The target was the NYN domain-containing protein from Paraburkholderia.

Target sequence: MNTVWIVDGTYLAAALNDGASIEMIANMERKLVAAQGAPMKHSLYFDLSRDVDQDLAGPLFSGLRSNRLRTPFDVRLVPLSATANEAACCDARRLLAVETAVEAVRFAAESDCDRLVLTAADAALEPAISAVRLRYSKELWLYIAHSERAAVLESFADRVIWLDS

Starting minibinder: MSEFLSKYVKKLIKKIDEAAKTGKFNLDVDDYKDLTKEQKEELLKAEQEIKKLAQKKYKDNPKMQKQLKEFGELLNVTKEVIEEEN

The two are predicted to dock like this:
Amino acid sequence: MNTVWIVDGTYLAAALNDGASIEMIANMERKLVAAQGAPMKHSLYFDLSRDVDQDLAGPLFSGLRSNRLRTPFDVRLVPLSATANEAACCDARRLLAVETAVEAVRFAAESDCDRLVLTAADAALEPAISAVRLRYSKELWLYIAHSERAAVLESFADRVIWLDS
Amino acid sequence: MSEFLSKYVKKLIKKIDEAAKTGKFNLDVDDYKDLTKEQKEELLKAEQEIKKLAQKKYKDNPKMQKQLKEFGELLNVTKEVIEEEN
Repeated sequence: MNTVWIVDGTYLAAALNDGASIEMIANMERKLVAAQGAPMKHSLYFDLSRDVDQDLAGPLFSGLRSNRLRTPFDVRLVPLSATANEAACCDARRLLAVETAVEAVRFAAESDCDRLVLTAADAALEPAISAVRLRYSKELWLYIAHSERAAVLESFADRVIWLDS
Repeated sequence: MSEFLSKYVKKLIKKIDEAAKTGKFNLDVDDYKDLTKEQKEELLKAEQEIKKLAQKKYKDNPKMQKQLKEFGELLNVTKEVIEEEN
């Protein structure tokens, strides 16, 4: 079974007391591999960045993209101006949700994708997740925290895995 | 292997010293490509020692401490992945 894992880094930052780290993400990967009995075919990591080039080259995101992981992540950073106000931050989060939704649907439309694992809770993803399940008939797992529930998205899930258990 | 390790160690030390000046700690994504398990183990040991020395050298540099912490987290993950190899 071919699985695509999509991670919203802003969701992890909200859901975790210490924020996302490469150790936390690697631990989540290990649990997913154990739960499905195979490594991910593709892994995507979305986040906001005030300095895209520097962040991509830095230890966190270069590590996520490296062959030091079982399945390296395709890291997608949405730029956020260093001087961004609240409205600009809100717009950047909306763009991140749009890009997340686009990739979810794109993979769900592929014949070699059987399952989507989603680490995100943004209700704006509902139309994409509905298409994954109802239009493309692909399996959906959510990998989320009790502290940041995804009530709308949970109604579509075949399985929920808890990152804070 | 010894010659590879020496080249990598010099490169990493240079990157860390440059990062302390510029604030930009850049890693090579392909640093583990095509290595044997034994080569990965040797490299990991060297990287852990370099991180420890850099933490002491730049103890008064908060940006560097944060980047070295993130590098250390990567080394911990690398150790677990290597240990899971047959």

All structures and binding effects described here were predicted rather than measured, and experiments might show something different.

## Mutant 1: E73Q

Binder E73, on helix 3, lay against target E23, putting two negative charges close together. E73Q was predicted to weaken binding greatly, and the mutant could not be placed reliably on the target. Removing a like charge should ease repulsion, so the contacts did not explain this. The starting design remained the incumbent.

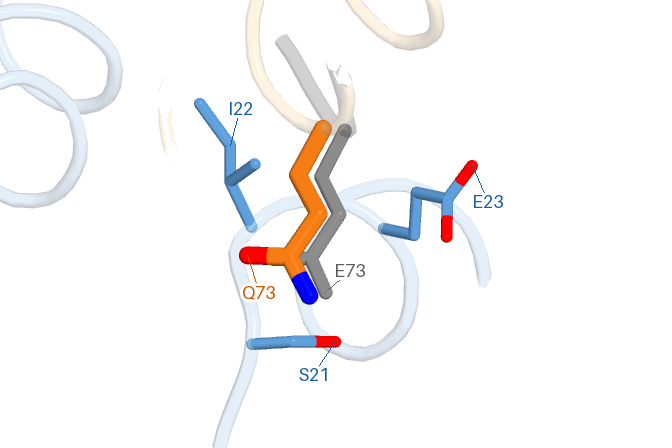
E73Q overlaid on the starting pose, with the old side chain gray, the new one orange and target S21, I22 and E23 blue. The close-ups each come from a single predicted structure, whose polar contacts are dashed; the discussion ignores those that don't recur across predictions.

## Mutant 2: Q67R and N76Y

On helix 3, Q67 rested on target P59, and N76 hydrogen-bonded to target E23. With Q67R and N76Y, computed binding went down sharply. No dependable pose emerged; either larger side chain may have fitted poorly.

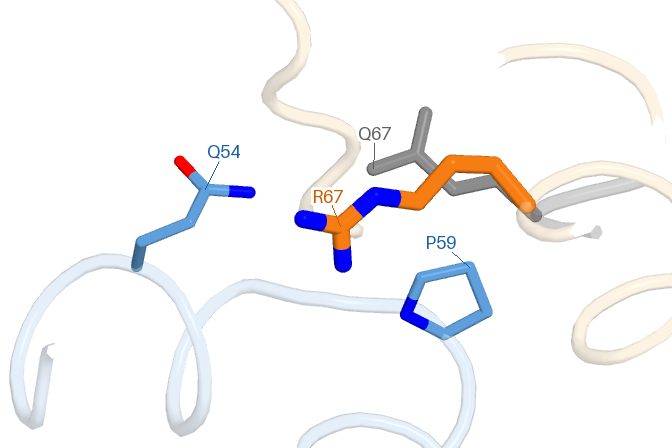
Q67R overlaid on the starting pose, with target Q54 and P59.

## Mutant 3: F25E and E80W

The binder's loop residue F25 touched target P59, while E80 formed a salt bridge with target R30. Together, F25E and E80W were expected to hurt badly, and left the binding mode uncertain. A charge beside the proline ring or the loss of the ion pair could have been responsible.

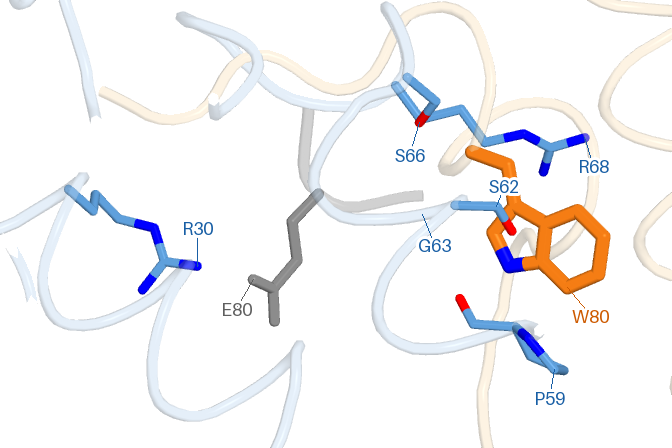
E80W overlaid on the starting pose, with target residues including R30 and R68.

## Mutant 4: E47W and N76Y

E47, on binder helix 2, paired with target R68, and N76 bonded to target E23. Combining E47W with N76Y was predicted to impair binding severely. There was no trustworthy pose to inspect, but both mutations put bulky rings in place of polar partners for charged target residues, a plausible cost.

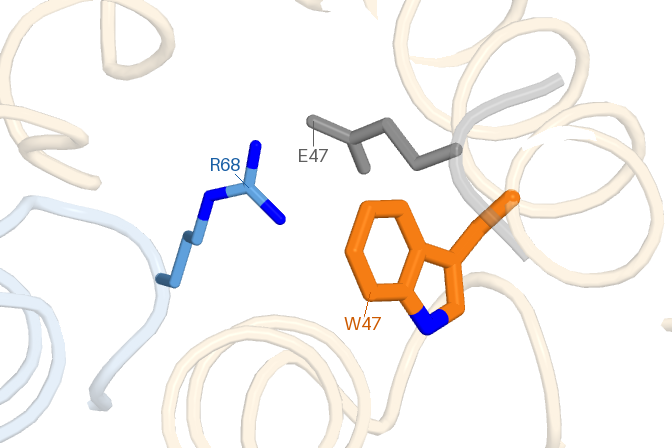
E47W overlaid on the starting pose, with target R68.

## Mutant 5: L74Q

From helix 3, L74 nestled against target I22, G63 and R68. L74Q alone sent computed binding far down. The glutamine still reached G63 and R68 but lost I22, and binder F25 came away from target P59. This patch probably needed a nonpolar side chain, since burying an amide is costly without hydrogen-bond partners.

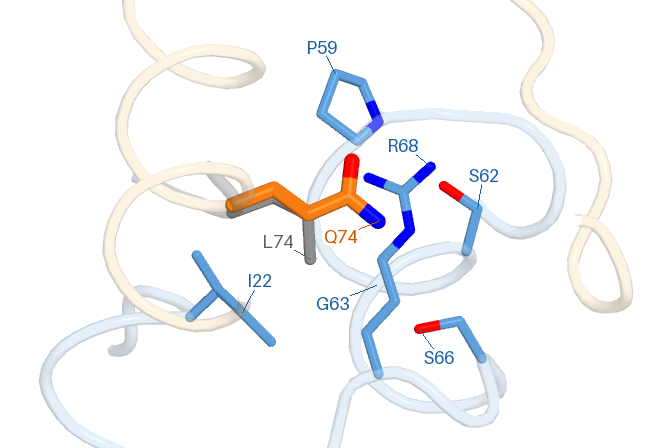
L74Q among target residues including I22, P59, G63 and R68.

## Mutant 6: V29A and E85M

Binder V29 sat in a loop against target S62 and R65, whereas E85, near the C-terminus, had no lasting target contact. V29A with E85M was predicted to strengthen binding, and both were carried forward in the new incumbent.

The A29 backbone hydrogen-bonded to target N67, including its main chain, while M85 still had no steady partner. A smaller side chain may have let the loop settle differently, but this comparison could not separate that from removing the charge at 85.

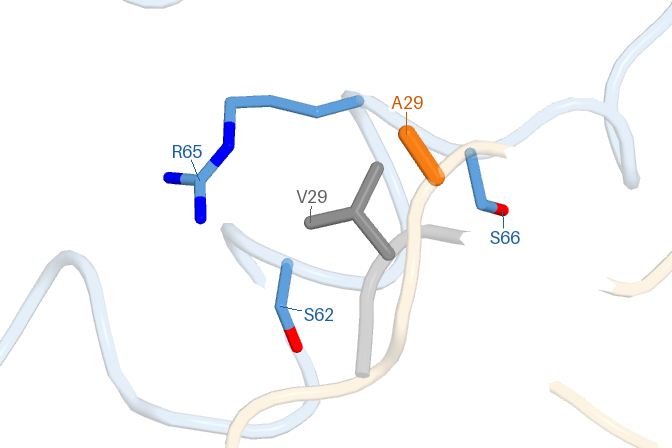
V29A beside target S62, R65 and S66.

## Mutant 7: L27Q and E73V

In the incumbent, the backbone of loop residue L27 hydrogen-bonded to target S62, and E73 still lay against target E23. A large drop in computed binding followed L27Q and E73V, with no convincing pose. Glutamine could make the same backbone bond, so any harm at 27 probably involved side-chain fit, though E73V may also have contributed.

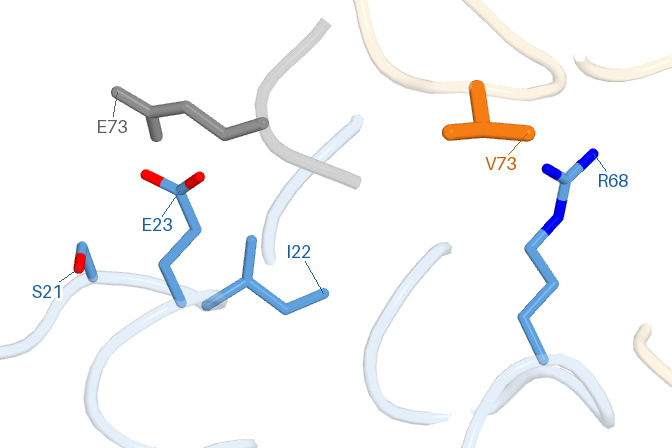
E73V overlaid on the incumbent's pose, with target S21, I22, E23 and R68.

## Mutant 8: G23L and N76K

Binder G23 made a backbone hydrogen bond from its loop to target Q54, and binder N76 bonded to target E23. G23L plus N76K was expected to hurt considerably, and the complex was poorly defined. Lysine might have suited the glutamate, but perhaps its reach was wrong or the loop needed glycine's flexibility.

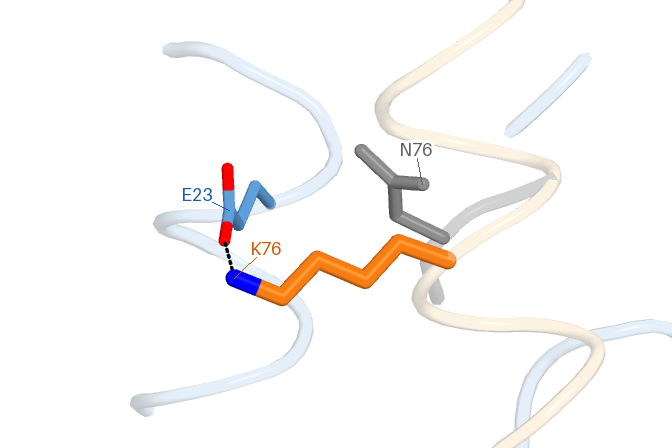
N76K with target E23.

## Mutant 9: L74I and V77E

On helix 3, L74 contacted target I22, G63 and R68, and V77 covered target I22, E23 and A26. L74I and V77E were predicted to weaken binding drastically. No reliable arrangement was found. An acid near target E23 seemed a likely liability, although isoleucine's branching could also have disturbed the packing.

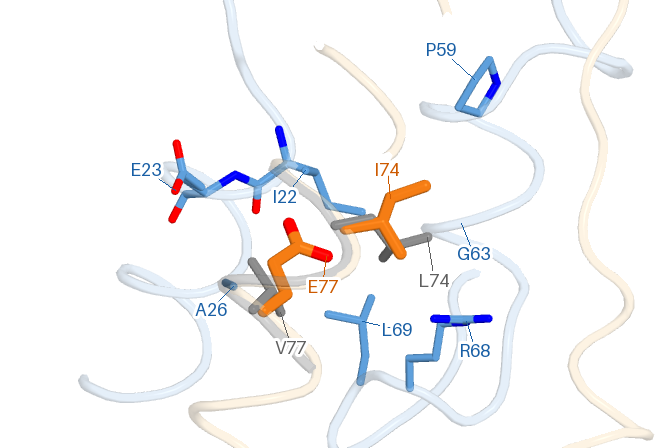
V77E and L74I overlaid on the incumbent's pose, with target residues including I22, E23, A26 and R68.

## Mutant 10: A29V and E73Q

Binder A29 held target N67 through its backbone, and E73 adjoined target E23. With A29V and E73Q, computed binding was about unchanged, and the incumbent stayed.

V29 traded the N67 bonds for packing against target S62, R65 and S66. Q73 still touched target E23, and binder Y8 lost a hydrogen bond to target R68. Neither A29 nor E73 therefore seemed essential. Only M85 distinguished this sequence from mutant 1, suggesting that E85M mattered in a way the contacts did not reveal.

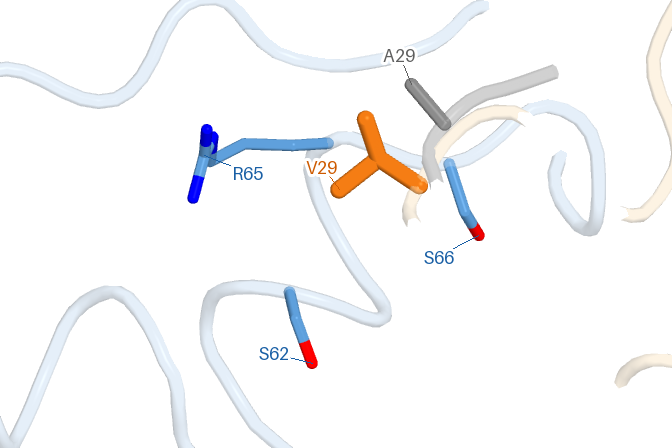
A29V beside target S62, R65 and S66.

## Mutant 11: L27S

Binder L27 bonded to target S62 through its main chain. On its own, L27S was predicted to impair binding heavily, leaving no credible pose. Serine has the same backbone groups, so leucine's nonpolar bulk may have been holding the loop in position.

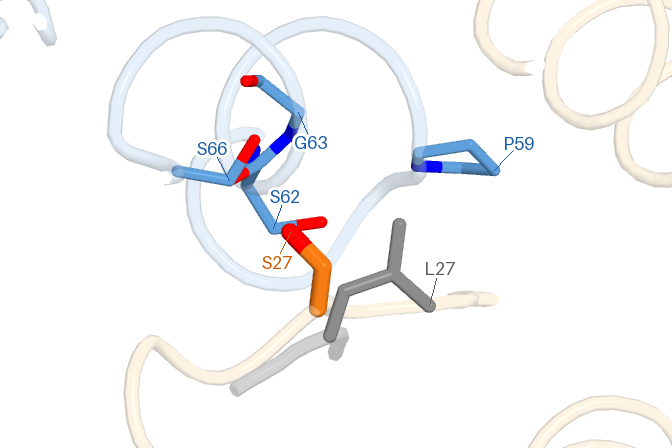
L27S overlaid on the incumbent's pose, with target P59, S62, G63 and S66.

## Mutant 12: D30G and E80Y

In the binder, loop residue D30 hydrogen-bonded to target N67, and E80 was salt-bridged to target R30. Computed binding fell steeply with D30G and E80Y.

G30 made no steady contact, while Y80 leaned on target R30 and hydrogen-bonded to it. Binder K33 gained contact with target N67, but V81 lost target R70. The new interactions apparently did not make up for those lost, and glycine may have loosened the loop.

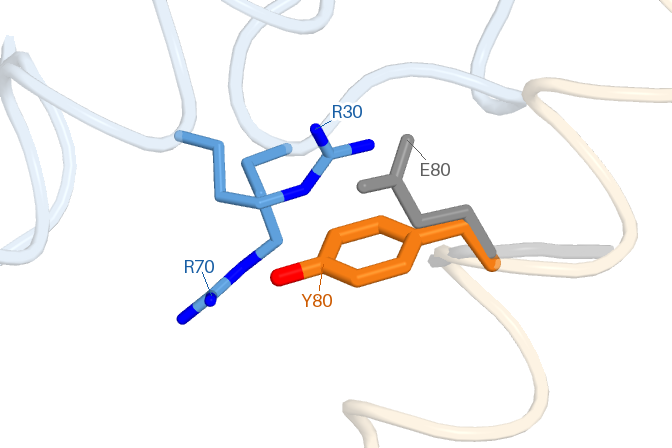
E80Y with target R30 and R70.

## Mutant 13: L27M

L27M changed the binder leucine whose backbone met target S62. It was expected to hurt greatly, and the binder's placement became uncertain. Methionine is nonpolar and similar in size, so leucine's branched shape probably mattered too.

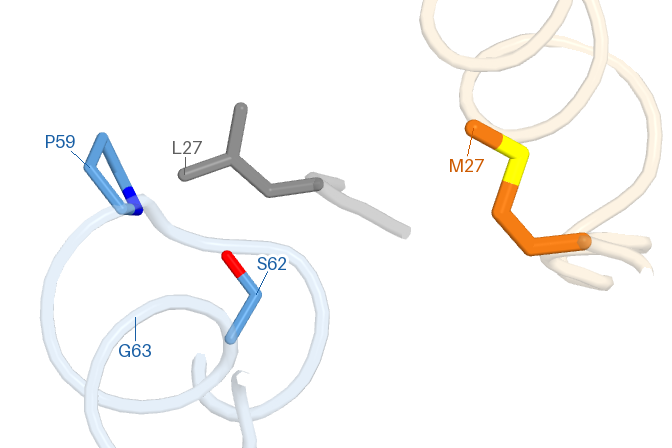
L27M overlaid on the incumbent's pose, with target P59, S62 and G63.

## Mutant 14: L43K

L43, on binder helix 2, had no persistent contact with the target. Computed binding went up with L43K, and this mutant became the incumbent.

K43 made no steady contact either. Elsewhere, binder A29 came against target S62, while Y8 lost its bond to target R68 and E70 left target P59. These shifts did not clearly explain the gain, which may have arisen indirectly within the binder.

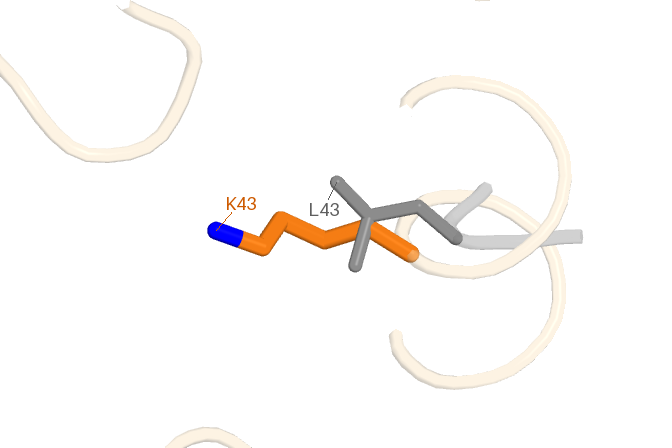
L43K, with no target residue near enough to be drawn.

## Mutant 15: K15R and F25L

K15, on binder helix 1, lacked a steady target partner, and F25 by now only grazed target A57, G58 and P59. K15R and F25L were predicted to improve binding, and both were kept.

R15 likewise had no stable contact, and L25 brushed the same three residues, but binder E70 regained target P59. A subtle repositioning may have helped, though neither mutation could be credited alone.

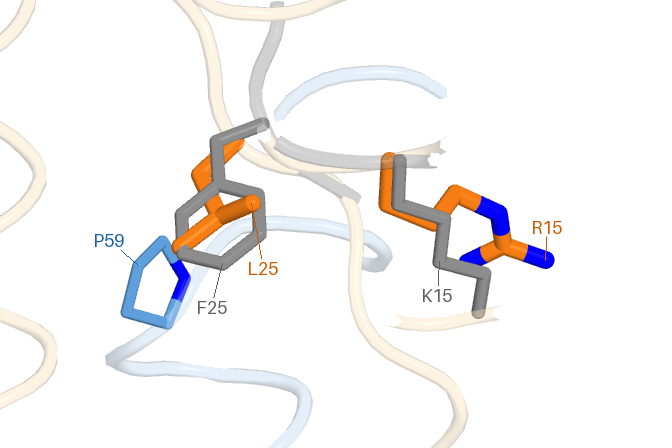
F25L and K15R, with target P59.

## What the target wants from a binder

The best design carried K15R, F25L, V29A, L43K and E85M. Its computed binding was far above that of the start, and its interface was modelled with confidence.

Final sequence: MSEFLSKYVKKLIKRIDEAAKTGKLNLDADDYKDLTKEQKEEKLKAEQEIKKLAQKKYKDNPKMQKQLKEFGELLNVTKEVIEEMN

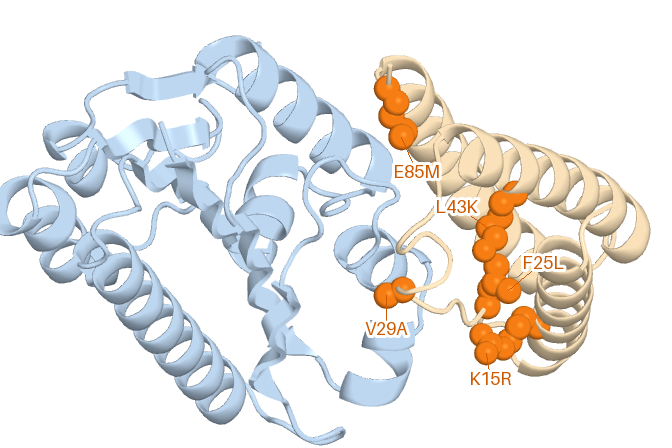
The whole final complex, with the target pale blue, the binder pale orange and the side chains changed from the start as orange spheres.

The predictions favored a nonpolar center on binder helix 3, with L74 and V77 sharing target I22, and V81 against target R68, L69 and R70. Around it they favored acids and hydrogen-bonding side chains facing the target's charges: binder E47 and T78 at target R68, E84 at target R70, and N76 at target E23. Every mutant replacing binder E47, N76 or E80 was predicted to bind far more weakly, though each carried a second mutation, and E80's salt bridge was absent from the final interface.

In the binder loop, the clearest preference was leucine at 27, which ended up against target P59 and backbone-bonded to target A57. Binder K24 and N26 met target Q54, and the aromatic Y32 lay on target N67 and R68. A small nonpolar residue suited position 29, beside target R65.

The predictions argued against a polar residue at binder 74 and against even a conservative replacement of L27. Less certainly, they disfavored an acid at 77 and bulky rings at the polar contacts. The favored designs kept those residues and varied peripheral positions, most of which had little direct contact with the target.